# Reshaping a nanobody against a DjlA domain protein

The target is a co-chaperone DjlA N-terminal domain-containing protein from unclassified Bacteroidota, possibly just one domain of it.

Target sequence: MEPTLPSSDAEAPRLLQDLAFLHFAMAYGADEDLDDAEREEVTNKLCARYPDLERATVQTAAMKAMARFSDASDATAEAKRLAARLKGQLPGPARRLLYEDLARVAEADGTVLETEEDMLARFAEAWELEDRPRPPADG

The site combines helices and loops. The target's helices contribute Arg14, Leu15, Leu16, Leu19, Lys87, Gly88, Gln89, Pro93, Ala94 and Leu97, and its loops add Tyr50, Pro51, Asp52, Leu53, Leu90, Pro91 and Glu128.

The binder is a nanobody (VHH) that starts as: QLQLVESGGGLVQAGGSLRLSCTASGSSDYMGWFRQGPGKEREFVAYINWSGDETYYADSVKGRFTISRDNAKNTLYLQMNSLKSEDTAVYYCAALPSPRRLFSYVWGKGTRVTVSS

The predicted pose of the binder on its target:
């Protein structure tokens, strides 16, 4: 019997780790000193957004993403490169919904920093996001 | 629940073509193909929405692969042209019930494609 595909022990899906990384980059920018509180906040946001995922899986993804974020020489640049790679992995509507989630993360911190605005602009560009669907036709 | 069965895999020479099919037991708003090469992680290949007017491709396959669907038959297709040895993989059909549920994919059991040099 072939093992189930994502069943490395407690291993989080790569996409989930990438989404967690983007949440850290958006929430904390270039902050290098993240701790358990920031990890738990990202974990809570992802659990609320993807309620079908088990919390342990999300915690593992957030832990790995936080380590990657802390080890990055330029986490903001890495987030922009990651967004560019995700363009081909997500359908357009999913990219739009992810953008909206990340924009809400920036807003929830009270003020939107220039670095957060720049990242959001680059995500929108990378994901080819446009305004709402075309206006309704008179008909 | 929704079940997916892939077919059409096989051995093909580099530069050749192959068409994969995936028959679903029901409908889904988004369907797509993923693949997993030897010793590699599963990677996205292509997605298509219900109406067929939104298609998405991995950069590595753009211009060579075409995704399509026949909703009357609940069947998803992948036309693979100009095949390369790096296209060797098990190809999985996937259904994504909605764009909001990125982690609720339904998976087929896969069909093997081997591209010989």
């Amino acid at each position: 019997m072939e093992p189930t595909l994502p069943s490395s022990d407690a291993e989080a899906p790569r996409l989930l780790q990438d989404l967690a990384f983007l949440h850290f980059a958006m929430a904390y920018g270039a902050d290098e000193d993240l701790d358990d509180a920031e990890r738990e906040e990202v974990t809570n946001k992802l659990c609320a957004r993807y309620p079908d995922l088990e919390r342990a899986t999300v915690q593992t993804a957030a832990m790995k993403a936080m380590a990657r974020f802390s080890d990055a020489s330029d986490a903001t640049a890495e987030a922009k490169r990651l967004a560019a790679r995700l363009k081909g992995q997500l359908p357009g509507p999913a990219r739009r919904l992810l953008y909206e989630d990340l924009a809400r993360v920036a807003e929830a911190d009270g003020t939107v920093l220039e670095t957060e605005e720049d990242m959001l602009a680059r995500f929108a560009e990378a994901w080819e996001l446009e305004d709402r669907p075309r206006p309704p036709a008179d008909g | 629940q929704l079940q997916l069965v892939e077919s059409g895999g096989g051995l093909v020479q580099a530069g050749g073509s192959l068409r994969l099919s995936c028959t679903a037991s029901g409908s889904s708003d988004y369907m797509g193909w993923f693949r997993q090469g030897p010793g590699k992680e599963r990677e996205f290949v292509a997605y298509i929405n219900w109406s067929g007017d939104e298609t998405y491709y991995a950069d590595s396959v753009k211009g060579r692969f075409t995704i399509s669907r026949d909703n009357a038959k609940n069947t998803l297709y992948l036309q693979m042209n100009s095949l390369k040895s790096e296209d060797t993989a098990v190809y999985y059909c996937a259904a994504l019930p909605s764009p909001r549920r990125l982690f609720s994919y339904v998976w087929g059991k896969g069909t093997r494609v081997t591209v010989s040099s």

Residues are numbered sequentially along each chain, without an antibody numbering scheme. All structures and binding effects here come from computation, not from measurement. Each mutant is built on the running best, initially the starting design, and compared with it.

## 1. Tyr56 to Arg

What happens when binder Tyr56, at the end of CDR2, becomes Arg?

Result: The mutant scores below the starting design. The replacement trades an aromatic ring for a flexible, positive side chain. Neither design has a reliable placement on the target, so contacts cannot explain the drop.

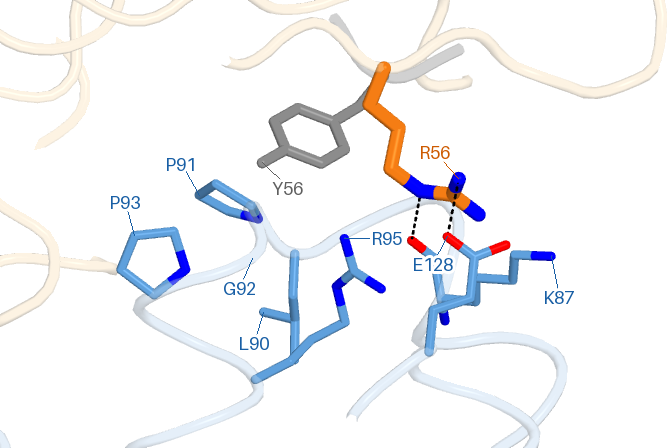
Tyr56 to Arg, with the old side chain in gray, the new one in orange, and target residues including Lys87, Pro91 and Glu128 in blue. Only one of the repeated predictions is pictured each time, with dashes for its possible hydrogen bonds; the description keeps to bonds found in a majority of the models.

## 2. Tyr30 to Arg

How does the design fare with Tyr30 to Arg, in the binder's CDR1?

Result: It is predicted to bind worse. A broad ring again gives way to a positive charge, but the pose is uncertain before and after, leaving the cause open.

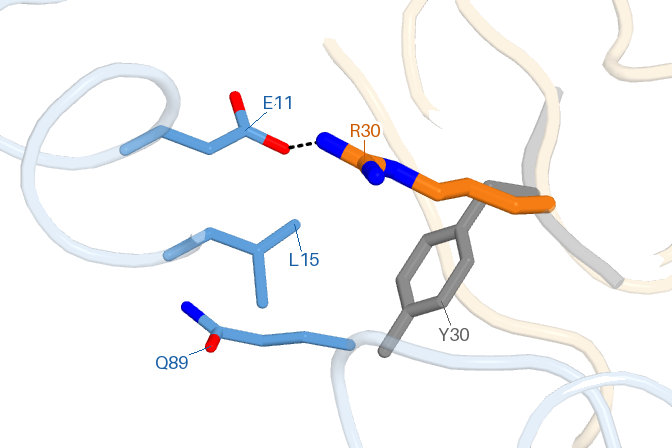
Tyr30 to Arg near target Glu11, Leu15 and Gln89, with the old binder laid onto the new pose.

## 3. Ser104 to Tyr

What does Ser104 to Tyr do in the binder's CDR3?

Result: The replacement is expected to reduce affinity. Tyrosine keeps a hydroxyl but carries it on a much bulkier side chain. Without a dependable pose, any role for that bulk is conjecture.

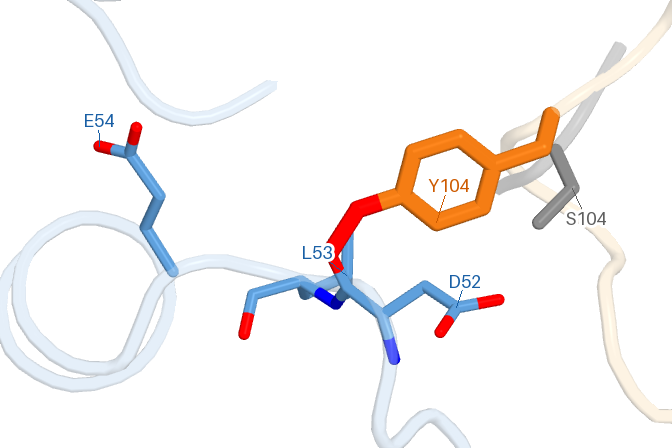
Ser104 to Tyr, with target Asp52, Leu53 and Glu54.

## 4. Phe103 to Tyr

What follows from Phe103 to Tyr, next door in CDR3?

Result: This mutant scores below the starting design. Only a hydroxyl is added, so extra polarity or length may be unwelcome, though no trustworthy contacts are available to confirm it.

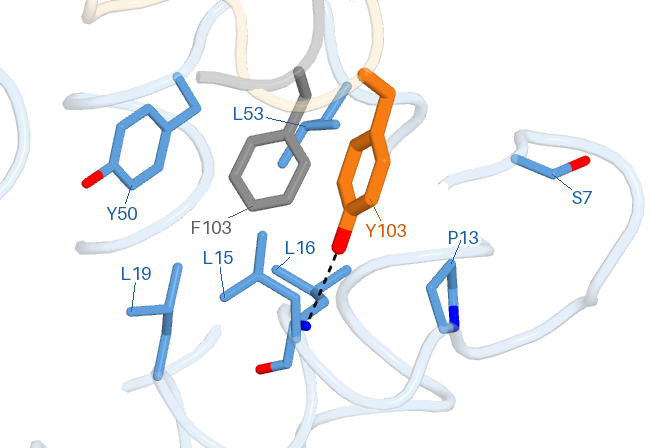
Phe103 to Tyr, with target residues including Leu15, Leu16, Leu19 and Tyr50.

## 5. Phe103 to Leu

How does the binder respond to Phe103 to Leu?

Result: Predicted binding is worse. Leucine is hydrophobic but smaller and not aromatic, which suggests that hydrophobicity alone is not enough here. The pose remains unresolved.

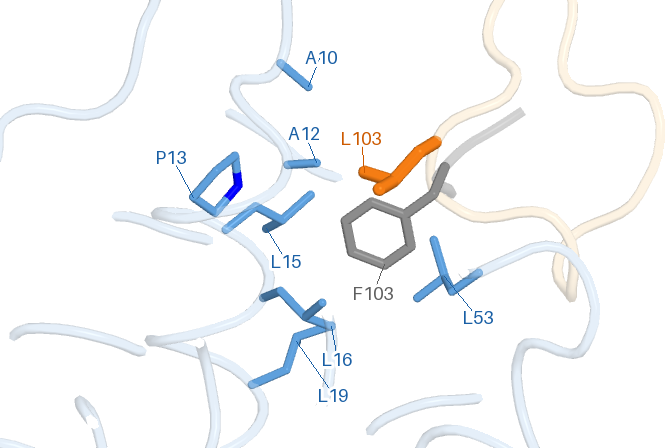
Phe103 to Leu, with target residues including Leu15, Leu16, Leu19 and Leu53.

## 6. Phe103 to Thr

What is the effect of Phe103 to Thr in the binder?

Result: Affinity is expected to fall. Threonine is small, branched and polar. Together with tyrosine and leucine, it hints at a preference for a plain aromatic ring, although none of these models settles on a pose.

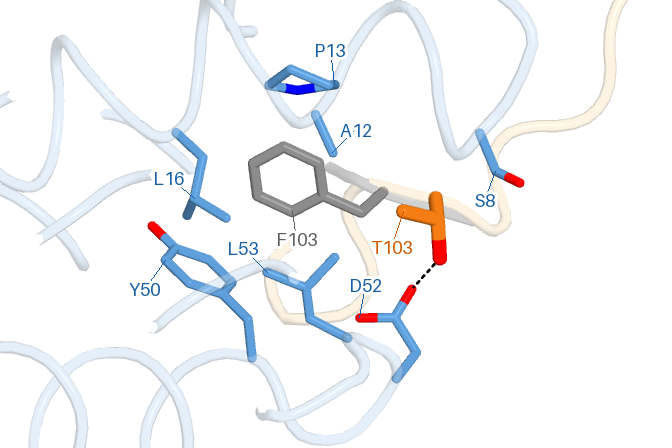
Phe103 to Thr, with target residues including Leu16, Tyr50 and Leu53.

## 7. Tyr56 to Leu and Arg100 to Pro

What happens when the binder takes Tyr56 to Leu along with Arg100 to Pro in CDR3?

Result: The pair scores below the starting design. One replacement removes a ring, while the other removes a charge and constrains the backbone. With both made together and no reliable pose, neither can be singled out.

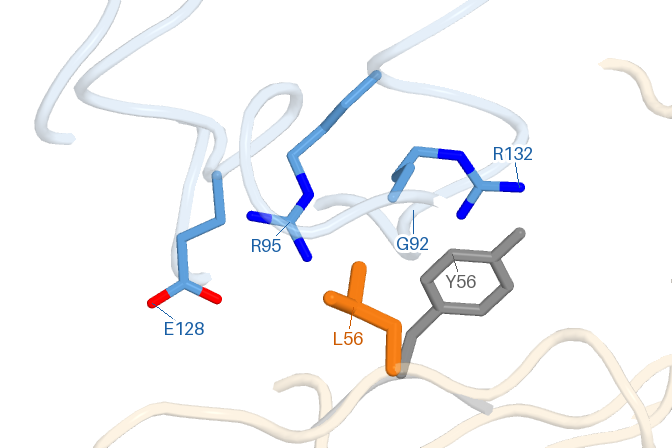
Tyr56 to Leu near target Gly92, Arg95, Glu128 and Arg132, with the old binder laid onto the new pose.

## 8. Arg100 to Lys and Ser104 to Asn

How do Arg100 to Lys and Ser104 to Asn act together in the binder's CDR3?

Result: The mutant is predicted to bind worse. Position 100 stays positive and position 104 stays polar, but the placement is too uncertain to show why these modest changes cost anything.

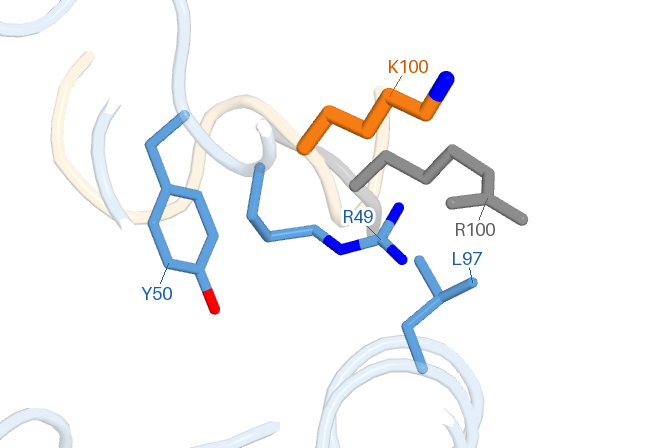
Arg100 to Lys, with target Arg49, Tyr50 and Leu97.

## 9. Arg100 to Tyr and Phe103 to Ile

What comes of pairing Arg100 to Tyr with Phe103 to Ile in the binder?

Result: The combination is expected to reduce affinity. CDR3 loses a charge, gains a ring at one position and gives one up at another. No credible pose emerges to separate these effects.

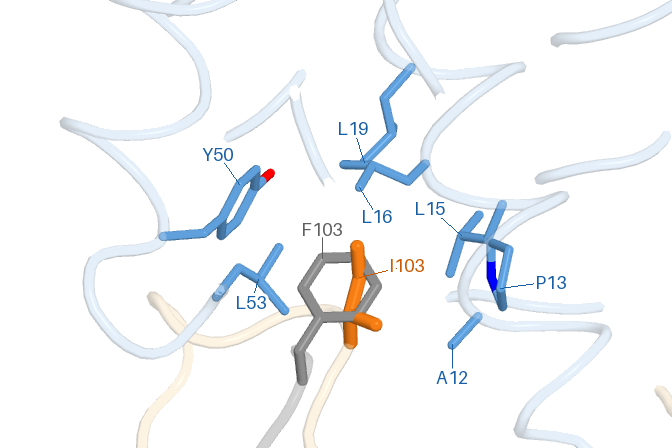
Phe103 to Ile in the double mutant, with target residues including Leu15, Leu19 and Tyr50.

## 10. Pro97 to Glu

What happens when binder Pro97, early in CDR3, becomes Glu?

Result: The mutant scores below the starting design. Proline restricts the backbone, so a flexible, acidic residue might loosen the loop, but there are no dependable contacts to test that idea.

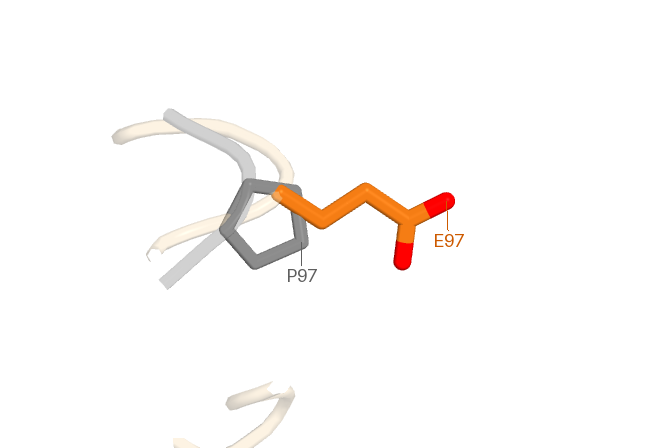
Pro97 to Glu, with no target residue close enough to be drawn.

## 11. Phe103 to Ile

How does the binder fare with Phe103 to Ile alone?

Result: It is predicted to bind worse, and the starting design remains the running best. The pose is still undetermined, but isoleucine fits the inference drawn from tyrosine, leucine and threonine: this position seems to prefer a large, flat, nonpolar side chain.

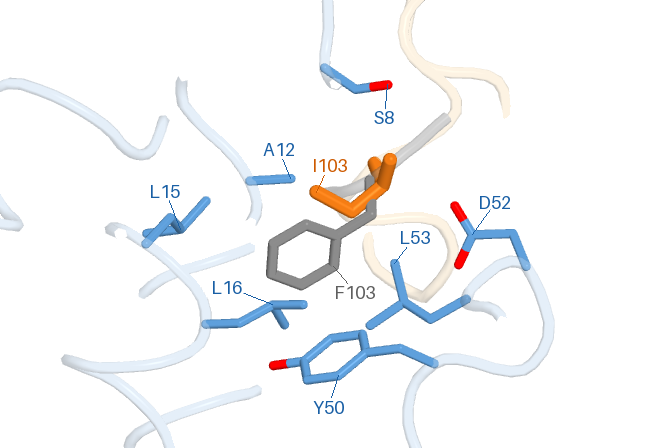
Phe103 to Ile, with target residues including Leu15, Leu16, Tyr50 and Leu53.

## 12. Arg100 to Asp

What does Arg100 to Asp do in the binder's CDR3?

Result: The mutant scores far above the starting design and becomes the running best. With arginine the binder has no reliable placement; with aspartate it takes up a defined pose, in which Asp100 rests against target Pro93 and Leu97.

A short side chain may fit this helical surface more easily, and reversing the charge may relieve repulsion from nearby target Arg49, although no steady salt bridge appears. Proline, lysine and tyrosine offer no negative charge, which is consistent with this reading, but each comes with a second replacement and so is not a clean comparison.

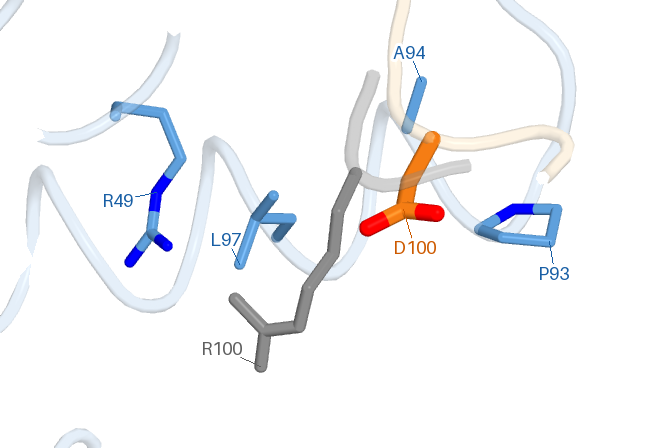
Arg100 to Asp, with target Arg49, Pro93, Ala94 and Leu97.

## 13. Thr55 to Lys

With Asp100 in place, what follows from Thr55 to Lys in the binder's CDR2?

Result: The modelled interface improves, and Lys55 is carried forward. Neither the short threonine nor the long, positive lysine makes lasting contact with the target. The pose shifts, however: binder framework residue Phe34 now lies against target Pro91, while binder Arg101 loses its salt bridge to target Asp52.

The benefit therefore seems indirect. Aromatic rings pack well against proline, and that gain may outweigh the lost charge pair, but the contacts do not show how lysine causes the shift.

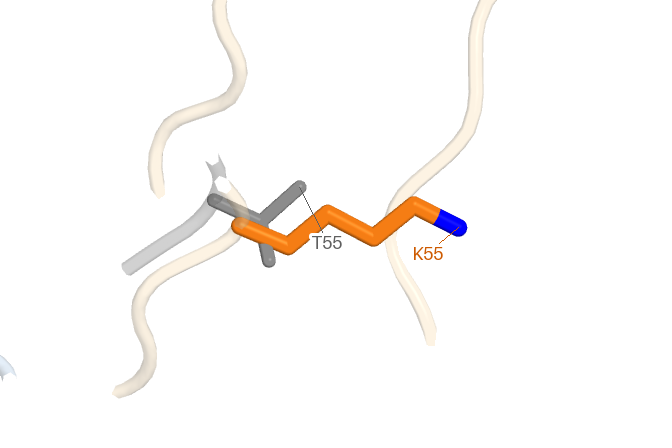
Thr55 to Lys, with no target residue near enough to be drawn.

## 14. Asp53 to Asn and Tyr56 to Asp

What happens when the binder carrying Lys55 and Asp100 also takes Asp53 to Asn and Tyr56 to Asp in CDR2?

Result: The pair is expected to enhance affinity, and both replacements join the running best. In effect, a negative charge moves along the loop and a ring disappears. The pose shifts again, yet neither position touches the target consistently before or after. Contacts leave the gain unexplained, and neither replacement can claim it alone.

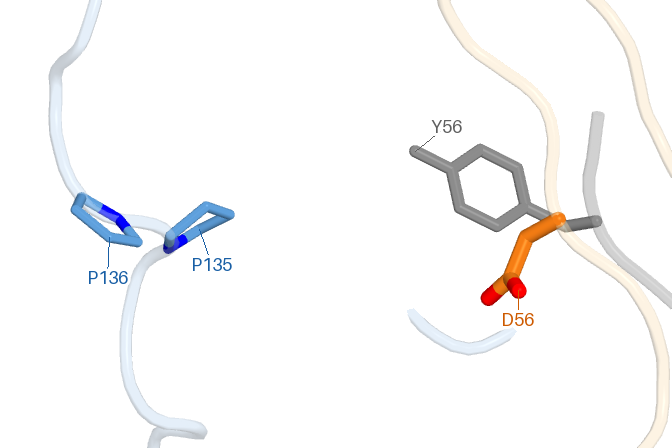
Tyr56 to Asp, with target Pro135 and Pro136.

## 15. Tyr47 to Ile

How does the running best respond to Tyr47 to Ile, on the binder strand leading into CDR2?

Result: The modelled interface deteriorates, so Tyr47 stays. Its ring spans target Pro91 and Pro93, whereas isoleucine reaches only Pro91. Packing is also lost between binder Glu41 and target Gln89, binder Asp100 and target Pro93, and binder Leu102 and target Ala94.

In exchange, binder Asp56 gains a hydrogen bond to the backbone of target Gly92, and binder Asp100 forms a salt bridge with target Arg49. These polar gains apparently cannot make up for the packing that the broad ring supports.

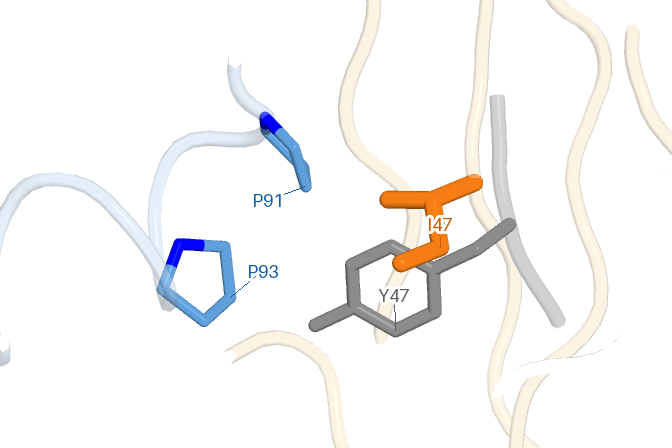
Tyr47 to Ile, with target Pro91 and Pro93.

## What this target wants from a binder

The best design overall is mutant 14, which carries Asp53 to Asn, Thr55 to Lys, Tyr56 to Asp and Arg100 to Asp. It scores far above the starting design, and its interface is predicted with confidence.

Final sequence: QLQLVESGGGLVQAGGSLRLSCTASGSSDYMGWFRQGPGKEREFVAYINWSGNEKDYADSVKGRFTISRDNAKNTLYLQMNSLKSEDTAVYYCAALPSPDRLFSYVWGKGTRVTVSS

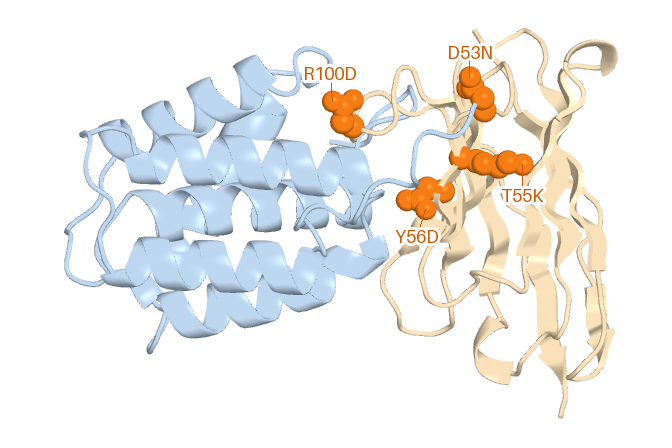
The whole final complex, with the target in pale blue, the binder in pale orange and the side chains that differ from the start as orange spheres.

The predictions favor aromatic side chains around the target's prolines. Binder Phe34 meets target Pro91, binder Tyr47 covers Pro91 and Pro93, and binder Phe44 lies against Leu90 and Pro91 while forming a backbone-to-backbone hydrogen bond with target Gly88.

In CDR3, they favor a short, acidic residue at position 100 with nonpolar residues nearby. Binder Asp100 contacts target Pro93 and Leu97, binder Pro99 also touches Pro93, and binder Leu102 fits against target Tyr50, Leu90 and Ala94. Binder Phe103 sits among target Leu15, Leu16, Leu19, Tyr50 and Leu53. That hydrophobic patch plausibly explains the preference for phenylalanine, although its substitutes are tested only in designs without a settled pose.

Polar residues complete the modelled interface. Binder Ser104 hydrogen-bonds to target Asp52, binder Glu41 leans on target Gln89, and binder Asp59 forms a salt bridge with target Lys87, despite the like charge of target Glu128 nearby. The retained CDR2 replacements appear to help indirectly.

The predictions argue against keeping arginine at position 100, replacing Phe103 with a smaller or more polar residue, and giving up the ring at position 47, even when new polar contacts come in return.